The target is a type II toxin-antitoxin system PemK/MazF family toxin from Saprospira grandis.

Target sequence: MSSSFEVGDVVICAVFYEERLETKRRPVVIVEKYNDSSYAVKVTSTNIPRKFPGKYKGRWIEEGSEAYKMMGLRKASFVYHQNSGATTISNVMFTHVIGRYPYIEELLQDLIEENV

Starting antibody Fv, with heavy (HC) and light (LC) chains each numbered sequentially: VH: EVQLQESGPSLVKPSQTLSLTCSVTGDSVTSHRWSWIRKFPGNKLEYMGYISSSGSTIYHPSLKSRISITRDTSKNQYYLQLNSVTTEDTATYYCARRTFKYWGQGTSVTVSS VL: DIVLTQSPATLSVTPGDSVSLSCRASQSIIPLLHWYQQKSHESPRLLIKYRSQRQSGIPSRFSGSGSGTDFTLSINSVETEDFGMYFCQQLSFFTATFGGGTKLEIK

The predicted pose of the binder on its target:
Amino acid sequence: MSSSFEVGDVVICAVFYEERLETKRRPVVIVEKYNDSSYAVKVTSTNIPRKFPGKYKGRWIEEGSEAYKMMGLRKASFVYHQNSGATTISNVMFTHVIGRYPYIEELLQDLIEENV
Amino acid sequence: EVQLQESGPSLVKPSQTLSLTCSVTGDSVTSHRWSWIRKFPGNKLEYMGYISSSGSTIYHPSLKSRISITRDTSKNQYYLQLNSVTTEDTATYYCARRTFKYWGQGTSVTVSS
Amino acid sequence: DIVLTQSPATLSVTPGDSVSLSCRASQSIIPLLHWYQQKSHESPRLLIKYRSQRQSGIPSRFSGSGSGTDFTLSINSVETEDFGMYFCQQLSFFTATFGGGTKLEIK
Repeated sequence: MSSSFEVGDVVICAVFYEERLETKRRPVVIVEKYNDSSYAVKVTSTNIPRKFPGKYKGRWIEEGSEAYKMMGLRKASFVYHQNSGATTISNVMFTHVIGRYPYIEELLQDLIEENV
Repeated sequence: EVQLQESGPSLVKPSQTLSLTCSVTGDSVTSHRWSWIRKFPGNKLEYMGYISSSGSTIYHPSLKSRISITRDTSKNQYYLQLNSVTTEDTATYYCARRTFKYWGQGTSVTVSS
Repeated sequence: DIVLTQSPATLSVTPGDSVSLSCRASQSIIPLLHWYQQKSHESPRLLIKYRSQRQSGIPSRFSGSGSGTDFTLSINSVETEDFGMYFCQQLSFFTATFGGGTKLEIK
């Protein structure tokens, strides 16, 4: 229905951080749309593989890489490929598309194959 | 080896509730997403919904007002209830584990007065 | 929502023929597309998942391909055991959609 945001889009949205009681605007990757909301995975500039080696499934996107350019990122970032890194977001919280996630097929397969 | 088997009535009257059981062996009903799918006369397949490992349910929008999927972890079974059936609900009903490698044999249900 | 249209509805062939079964999506999809075979009085059997991943125990004469809106199941040199119904399925995180099927039958 909404043609503004599609599966695989990298979009900017407001994200609430419970640990700091703060709201920040950050990128997410849309995984599935339904009605007025979308299921999306978080994108973080924290170097998750270095800080938490082996703990989280996902992709580290290097600054200057082809994926970085396609995604419209301004910092090297980690894209979660697990359901604990995903959430449902009301579509009104999305502001704009900044790019496309080139590994969307892998992401969807990883989320679907996870036992949850 | 994972095995699924459907059971329940083969005949249900219009306006009544269709109740089916899926018995699971070789895996736990709490370890995956467990689905119901039906095949209408004419070979059209329809995905009905699932119950997740946590017990959360997701239903096809066209059935949301009439469907309930539940489980009993002590019996390793999960269930379909479809309320207010009509003749259009006549189908072969399958239980299946996502991502649909494992299916039951199917059970034929006719809705007729 | 996504509609999958399979064509032809019926395909009549002689054993030994090579065939292609078509599945067309109503809009471009991420290719989480699966293929099933269903013989009379049996449950569906998963052949190919994620467009092209042949499942364990499936003969190498089966292969899947495609992208965007157009997907194909190819059977190289059909054998008598291959006759039956074939369904494509688009899988998403919350749901699944099946095509209307193609019947592969002996000529």

Every structure here, and every verdict on whether binding rises, falls or holds, is computed rather than measured.

## Mutant 1: LC 93

Does isoleucine in place of LC Phe93 hurt or help binding? This CDR-L3 phenylalanine rests against the target's Tyr39, Asn83 and Leu111, and its backbone hydrogen-bonds to Glu32.

It helps, the prediction says. Isoleucine keeps the backbone bond, gives up Asn83 and adds packing against Val31 and Glu32. A compact, branched side chain probably fits this largely hydrophobic patch better than a ring. Elsewhere, HC Arg33 gains a hydrogen bond to the backbone of the target's Leu111. The swap carries forward.

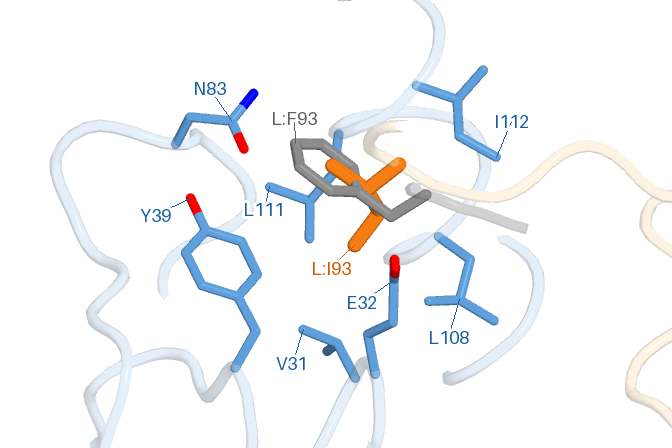
Isoleucine in place of LC Phe93, with the old side chain gray, the new one orange and target residues, including Val31, Tyr39 and Leu111, blue. Throughout, dashed lines are the polar contacts of just the one model drawn; only those that persist from model to model count as bonds in the text.

## Mutant 2: HC 99

What happens to binding with arginine in place of HC Thr99, a CDR-H3 residue that only grazes the target's Ile112 and Glu113?

It is predicted to go down. Arginine lies against Val116 and forms no salt bridge with Glu113, while HC Arg33 loses its bond to Leu111. The long side chain may disturb its neighbors. Threonine stays.

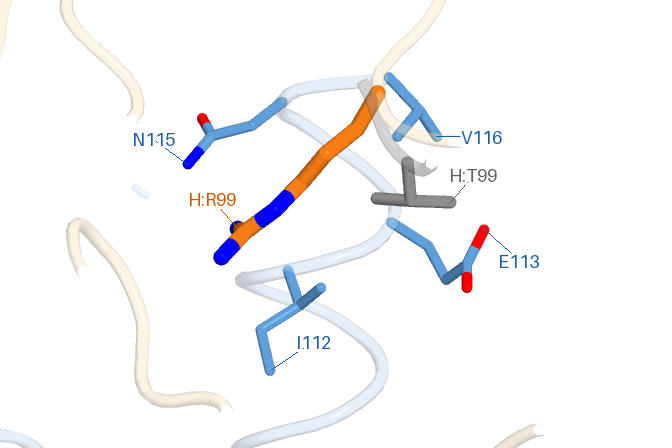
Arginine in place of HC Thr99, near the target's Ile112, Glu113 and Val116.

## Mutant 3: HC 33 and LC 93

Do valine in place of HC Arg33 and phenylalanine in place of LC Ile93 help or hurt? The CDR-H1 arginine bonds to the target's Leu111 backbone, and the isoleucine touches Val31, Glu32, Tyr39 and Leu111.

They hurt badly in the model, and the binder shifts position. Valine, which has no side-chain hydrogen-bond donor, makes no lasting contact. Phenylalanine meets Tyr39, Asn83, Leu111 and Ile112 but loses the backbone bond to Glu32. Both swaps may contribute, and neither is kept.

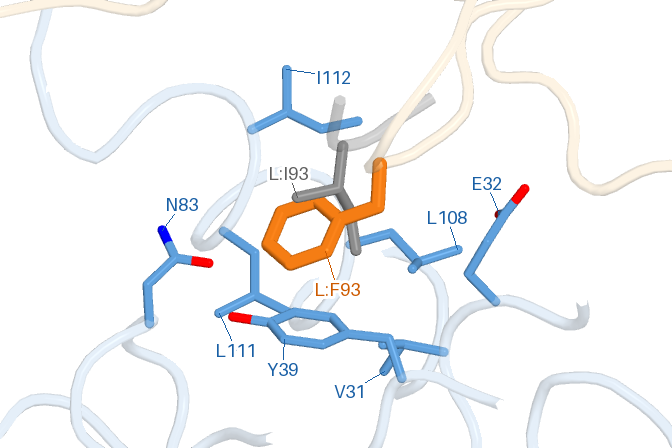
Phenylalanine in place of LC Ile93, with the target's Val31, Glu32, Tyr39 and Leu111.

## Mutant 4: LC 50

How would you describe the impact of serine in place of LC Tyr50? This CDR-L2 tyrosine lies along the target's helix at Gln109, Ile112 and Glu113, hydrogen-bonding to the last.

Negative, the prediction says. Serine just brushes Gln109, and the salt bridge from LC Lys49 to Glu113 disappears too. Serine is probably too short to cover the helix, which this design seems to need. Tyrosine stays.

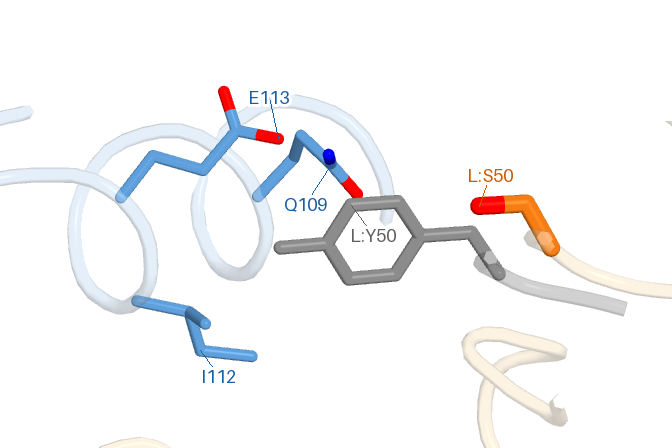
Serine in place of LC Tyr50, beside the target's Gln109, Ile112 and Glu113.

## Mutant 5: LC 94

True or false: with tyrosine in place of LC Phe94, which sits against the target's Tyr39, the binder no longer binds as well as the best design so far?

True, and the predicted drop is large. The CDR-L3 ring trades Tyr39 for Glu32 and Tyr34, and HC Arg33 lets go of Leu111. The added hydroxyl may be hard to accommodate without moving the loop. The swap is dropped.

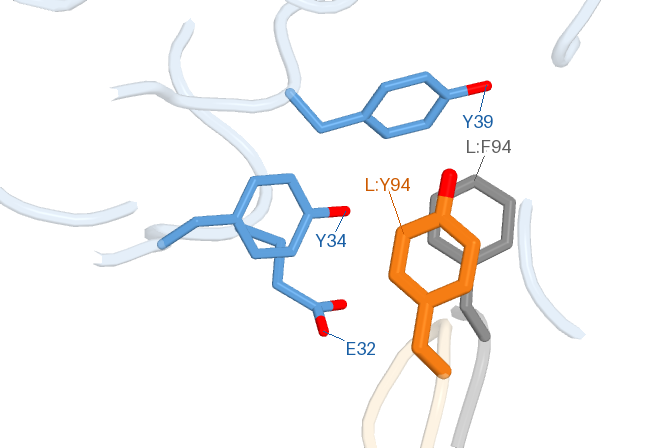
Tyrosine in place of LC Phe94, among the target's Glu32, Tyr34 and Tyr39.

## Mutant 6: HC 99

Does phenylalanine in place of HC Thr99 hurt or help binding? The threonine makes only glancing contact with the target's Ile112 and Glu113.

It hurts, according to the model. The ring packs against both residues, but HC Arg33 loses its bond to Leu111, as it did with arginine here. Bulk at this position seems to cost more than its contacts repay, so threonine remains.

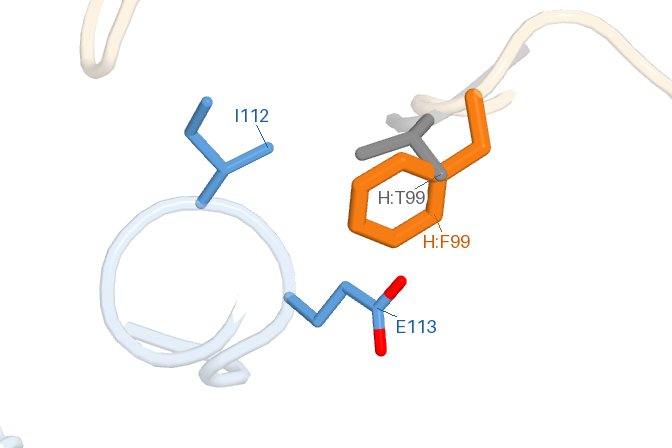
Phenylalanine in place of HC Thr99, next to the target's Ile112 and Glu113.

## Mutant 7: HC 31 and LC 94

What happens to binding with arginine in place of HC Ser31 and tyrosine in place of LC Phe94? The CDR-H1 serine skims the target's Asn115, and the phenylalanine leans on Tyr39.

Predicted binding falls sharply. Arginine finds no stable partner. Tyrosine touches Tyr34 and Tyr39 and makes a backbone bond to Glu32, but the HC Arg33 bond to Leu111 breaks again. Tyrosine alone caused a large drop, so it could account for this one. Both swaps are discarded.

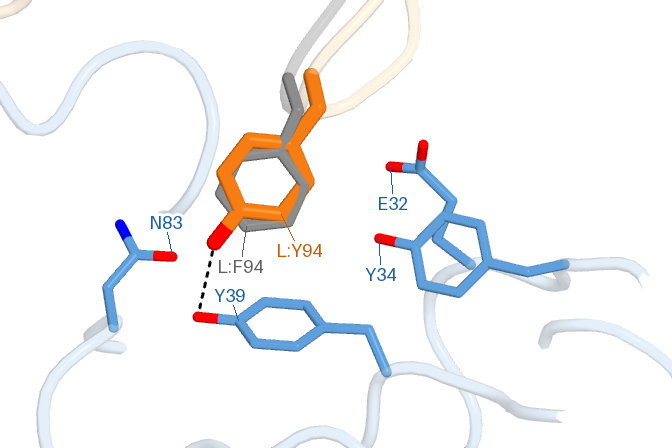
Tyrosine in place of LC Phe94, with the target's Glu32, Tyr34, Tyr39 and Asn83.

## Mutant 8: HC 99 and LC 51

Do arginine in place of HC Thr99 and isoleucine in place of LC Arg51 help or hurt? The threonine sits lightly by the target's Ile112 and Glu113, while the CDR-L2 arginine forms a salt bridge with Glu105.

They are predicted to hurt a great deal. The new arginine again meets Val116, isoleucine makes no consistent contact, and HC Arg33 loses Leu111. The drop exceeds that from HC Arg99 alone, which suggests the salt bridge is useful here. Neither swap stays.

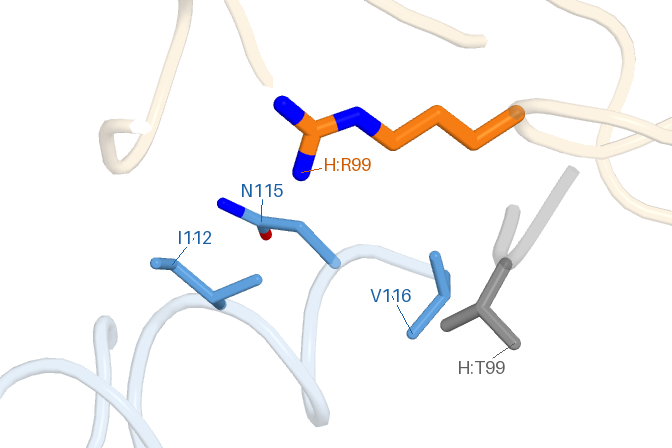
Arginine in place of HC Thr99, with the old binder overlaid on the new pose, near the target's Ile112, Asn115 and Val116.

## Mutant 9: HC 98

How would you describe the impact of tryptophan in place of HC Arg98, a CDR-H3 residue that hardly reaches the target's Ile112?

Positive, by the model's account. Tryptophan packs against Ile112 and hydrogen-bonds to its backbone. HC Arg33 also gains a bond to that backbone, and both it and HC Ser52 now touch Val116. The indole probably suits the end of this helix because it offers a broad hydrophobic face and an NH donor together. This becomes the best design so far.

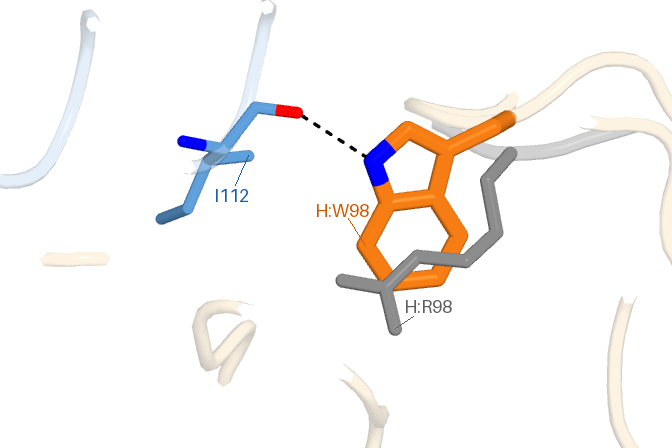
Tryptophan in place of HC Arg98, beside the target's Ile112.

## Mutant 10: LC 31

True or false: asparagine in place of LC Pro31, which touches the target's Glu105 from CDR-L1, leaves the binder weaker than the best design so far?

False; it is expected to bind about as well. Asparagine keeps the contact and adds a hydrogen bond to Glu105, while HC Ser54 loses one to the Val116 backbone. The new bond may be worth little if it merely replaces one to water. Proline stays.

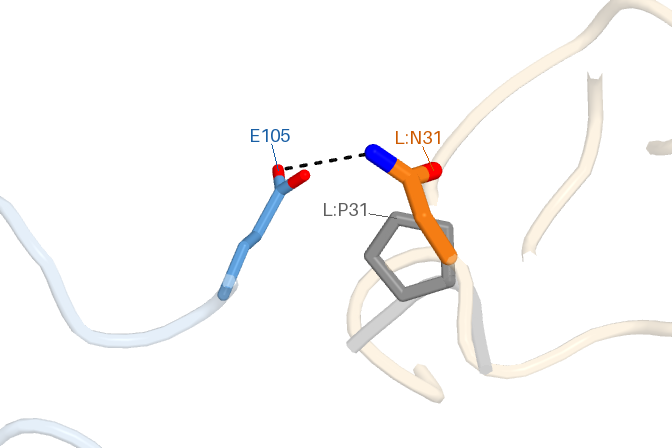
Asparagine in place of LC Pro31, next to the target's Glu105.

## Mutant 11: HC 99

Does proline in place of HC Thr99 hurt or help binding? The threonine now rests against the target's Glu113.

Neither, in the prediction. Proline touches Ile112 and Glu113, while LC Leu91 slips off Ile112. Its small size may be why it is tolerated, though arginine and phenylalanine were tried before HC Trp98 arrived. The swap is not kept.

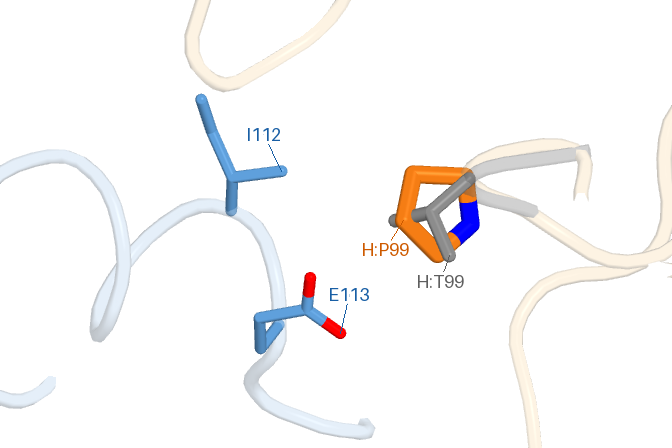
Proline in place of HC Thr99, with the target's Ile112 and Glu113.

## Mutant 12: HC 54 and LC 49

What happens to binding with leucine in place of HC Ser54 and tyrosine in place of LC Lys49? The CDR-H2 serine hydrogen-bonds to the target's Val116 backbone, and the framework lysine forms a salt bridge with Glu113.

Predicted binding stays about level. Neither new residue holds on to the target, but HC Tyr50 and HC Ser53 pick up bonds to the backbones of Val116 and Asn115, respectively. The target's tail seems able to change partners, which may offset the losses. Neither swap carries forward.

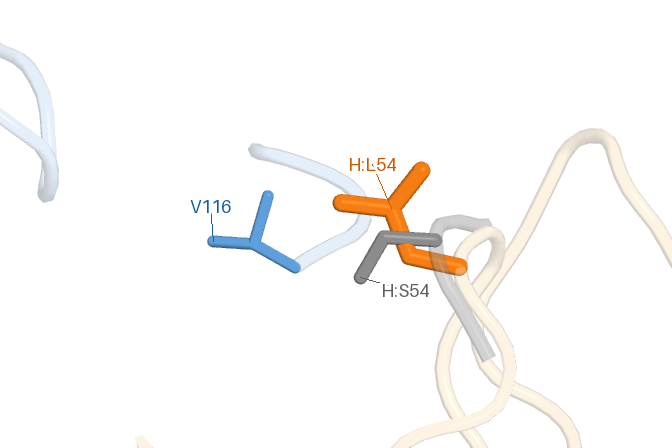
Leucine in place of HC Ser54, near the target's Val116.

## Mutant 13: LC 93

Does phenylalanine in place of LC Ile93 help or hurt? The isoleucine now nestles against the target's Val31, Tyr39 and Leu111.

It hurts, by a wide predicted margin. The ring keeps those contacts and adds Glu32 and Ile112, while HC Ser54 loses a bond to Val116. The contacts alone don't explain so large a drop, but as in the first mutant, isoleucine's shape appears to fit better. Isoleucine stays.

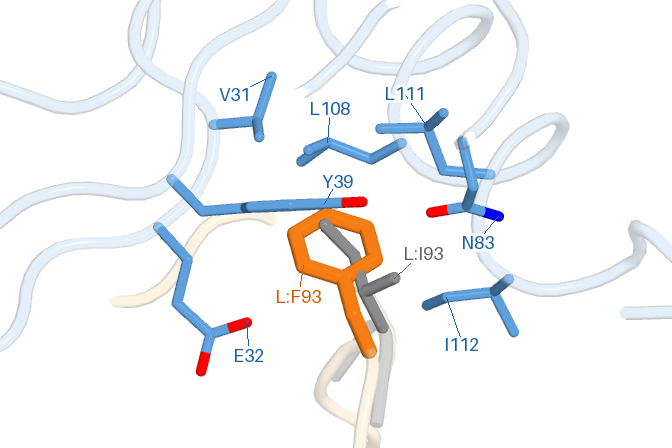
Phenylalanine in place of LC Ile93, among the target's Val31, Tyr39, Leu111 and Ile112.

## Mutant 14: LC 50

How would you describe the impact of serine in place of LC Tyr50 on the present design? The tyrosine covers the target's Gln109 and Glu113 and hydrogen-bonds to the latter.

Negligible, the model suggests. Serine again only grazes Gln109, but this time no other contacts are lost. Perhaps HC Trp98 now steadies the helix enough to make the tyrosine less important. With nothing gained, tyrosine remains.

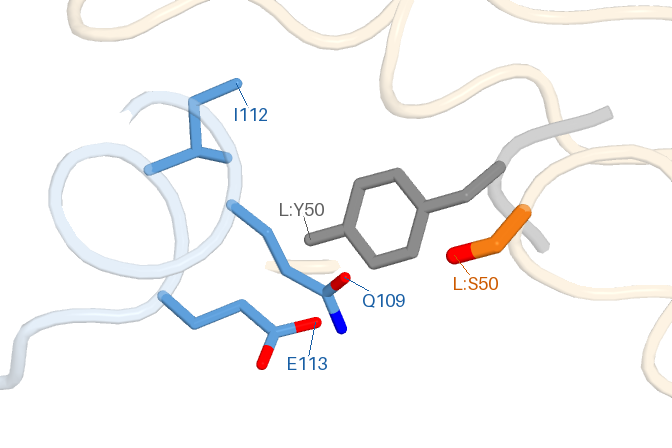
Serine in place of LC Tyr50, facing the target's Gln109, Ile112 and Glu113.

## Mutant 15: HC 31

True or false: tryptophan in place of HC Ser31, whose backbone now hydrogen-bonds to the target's Asn115, weakens binding relative to the best design so far?

False; predicted binding is about the same. The backbone bond survives, although HC His32 loses touch with Asn115. The side chain adds no contact, so its identity probably matters little. Serine stays.

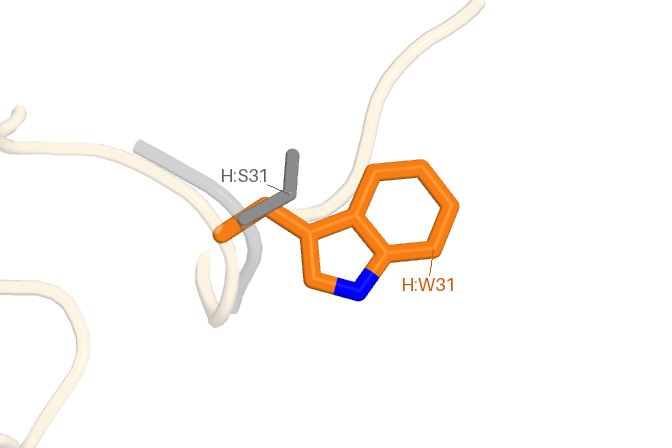
Tryptophan in place of HC Ser31, with no target residue close enough to draw.

## Mutant 16: LC 31

Does lysine in place of LC Pro31, which lies against the target's Glu105, hurt or help binding?

Neither, as computed. Lysine keeps the packing and forms a salt bridge with Glu105. As with asparagine, the polar interaction may only repay the cost of shedding water. Proline is retained.

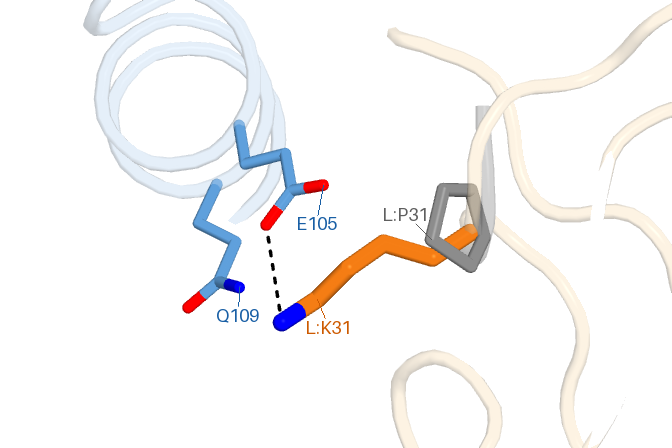
Lysine in place of LC Pro31, near the target's Glu105 and Gln109.

## Mutant 17: LC 31 and LC 91

What happens to binding with threonine in place of LC Pro31 and isoleucine in place of LC Leu91? The proline touches the target's Glu105, and the CDR-L3 leucine touches Ile112.

It is predicted to go up. Each new residue keeps its predecessor's partner. HC Thr99 gains a hydrogen bond to Glu113, while HC Ser54 loses one to Val116 and LC Ile30 leaves Leu108. The two beta-branched side chains may subtly improve the fit, but the contacts give no clear explanation and neither swap is tested alone. Both carry forward.

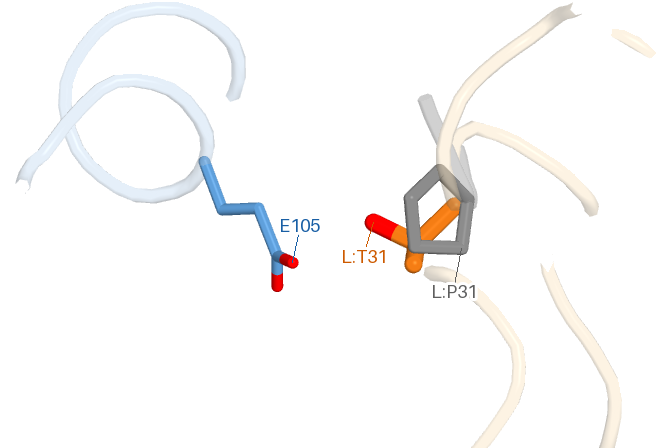
Threonine in place of LC Pro31, beside the target's Glu105.

## Mutant 18: LC 31

Does asparagine in place of LC Thr31, which packs against the target's Glu105, help or hurt?

Neither, the prediction says. Asparagine adds a hydrogen bond to Glu105, and LC Arg51 regains its salt bridge there, while LC Ser92 loses its bond to Glu32. Once again, extra polar contact with Glu105 seems to buy little. Threonine stays.

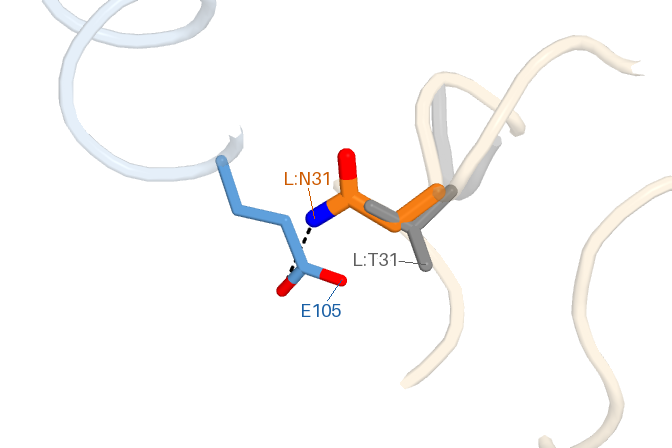
Asparagine in place of LC Thr31, next to the target's Glu105.

## What this target wants

The best design overall is mutant 17, which carries HC Trp98, LC Thr31, LC Ile91 and LC Ile93. It is predicted to bind far better than the starting antibody, with a confidently modelled interface.

Final sequence: VH: EVQLQESGPSLVKPSQTLSLTCSVTGDSVTSHRWSWIRKFPGNKLEYMGYISSSGSTIYHPSLKSRISITRDTSKNQYYLQLNSVTTEDTATYYCARWTFKYWGQGTSVTVSS VL: DIVLTQSPATLSVTPGDSVSLSCRASQSIITLLHWYQQKSHESPRLLIKYRSQRQSGIPSRFSGSGSGTDFTLSINSVETEDFGMYFCQQISIFTATFGGGTKLEIK

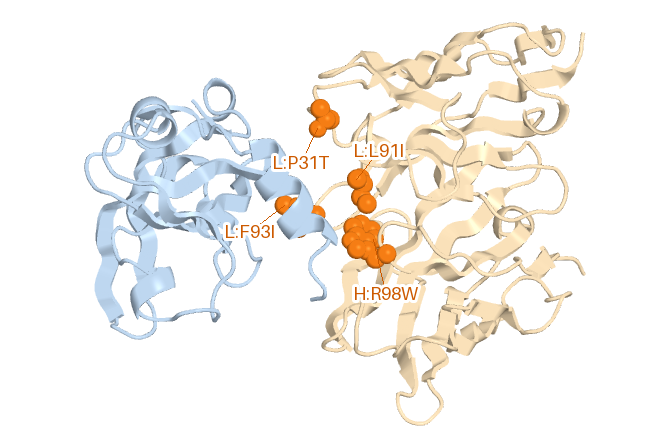
The final complex, with the target pale blue, the binder pale orange and the side chains that differ from the start as orange spheres.

The predictions favor well-fitted hydrophobic side chains at the center of the interface: isoleucine at LC 93 against the target's Val31, Tyr39 and Leu111, phenylalanine at LC 94 against Tyr39, and tryptophan at HC 98 against Ile112. Isoleucine at LC 91 also meets Ile112, though its benefit is seen only together with LC Thr31.

Around that center, they favor donors for the target's backbone where the helix ends. HC Arg33 bonds to Leu111, Ile112 and Glu114 in the final model, and most mutants with weaker predicted binding lose its Leu111 bond. LC Tyr50 and LC Arg51 are reasonable to keep, although the tyrosine matters less once HC Trp98 is present and the arginine's salt bridge comes and goes. HC 31 and LC 31 look tolerant, and new polar bonds from LC 31 to Glu105 bring no predicted gain.

The predictions argue against phenylalanine at LC 93, tyrosine at LC 94 and bulky residues at HC 99. On this target, they favor a side chain that fits and preserves its neighbors' bonds over one that simply touches more.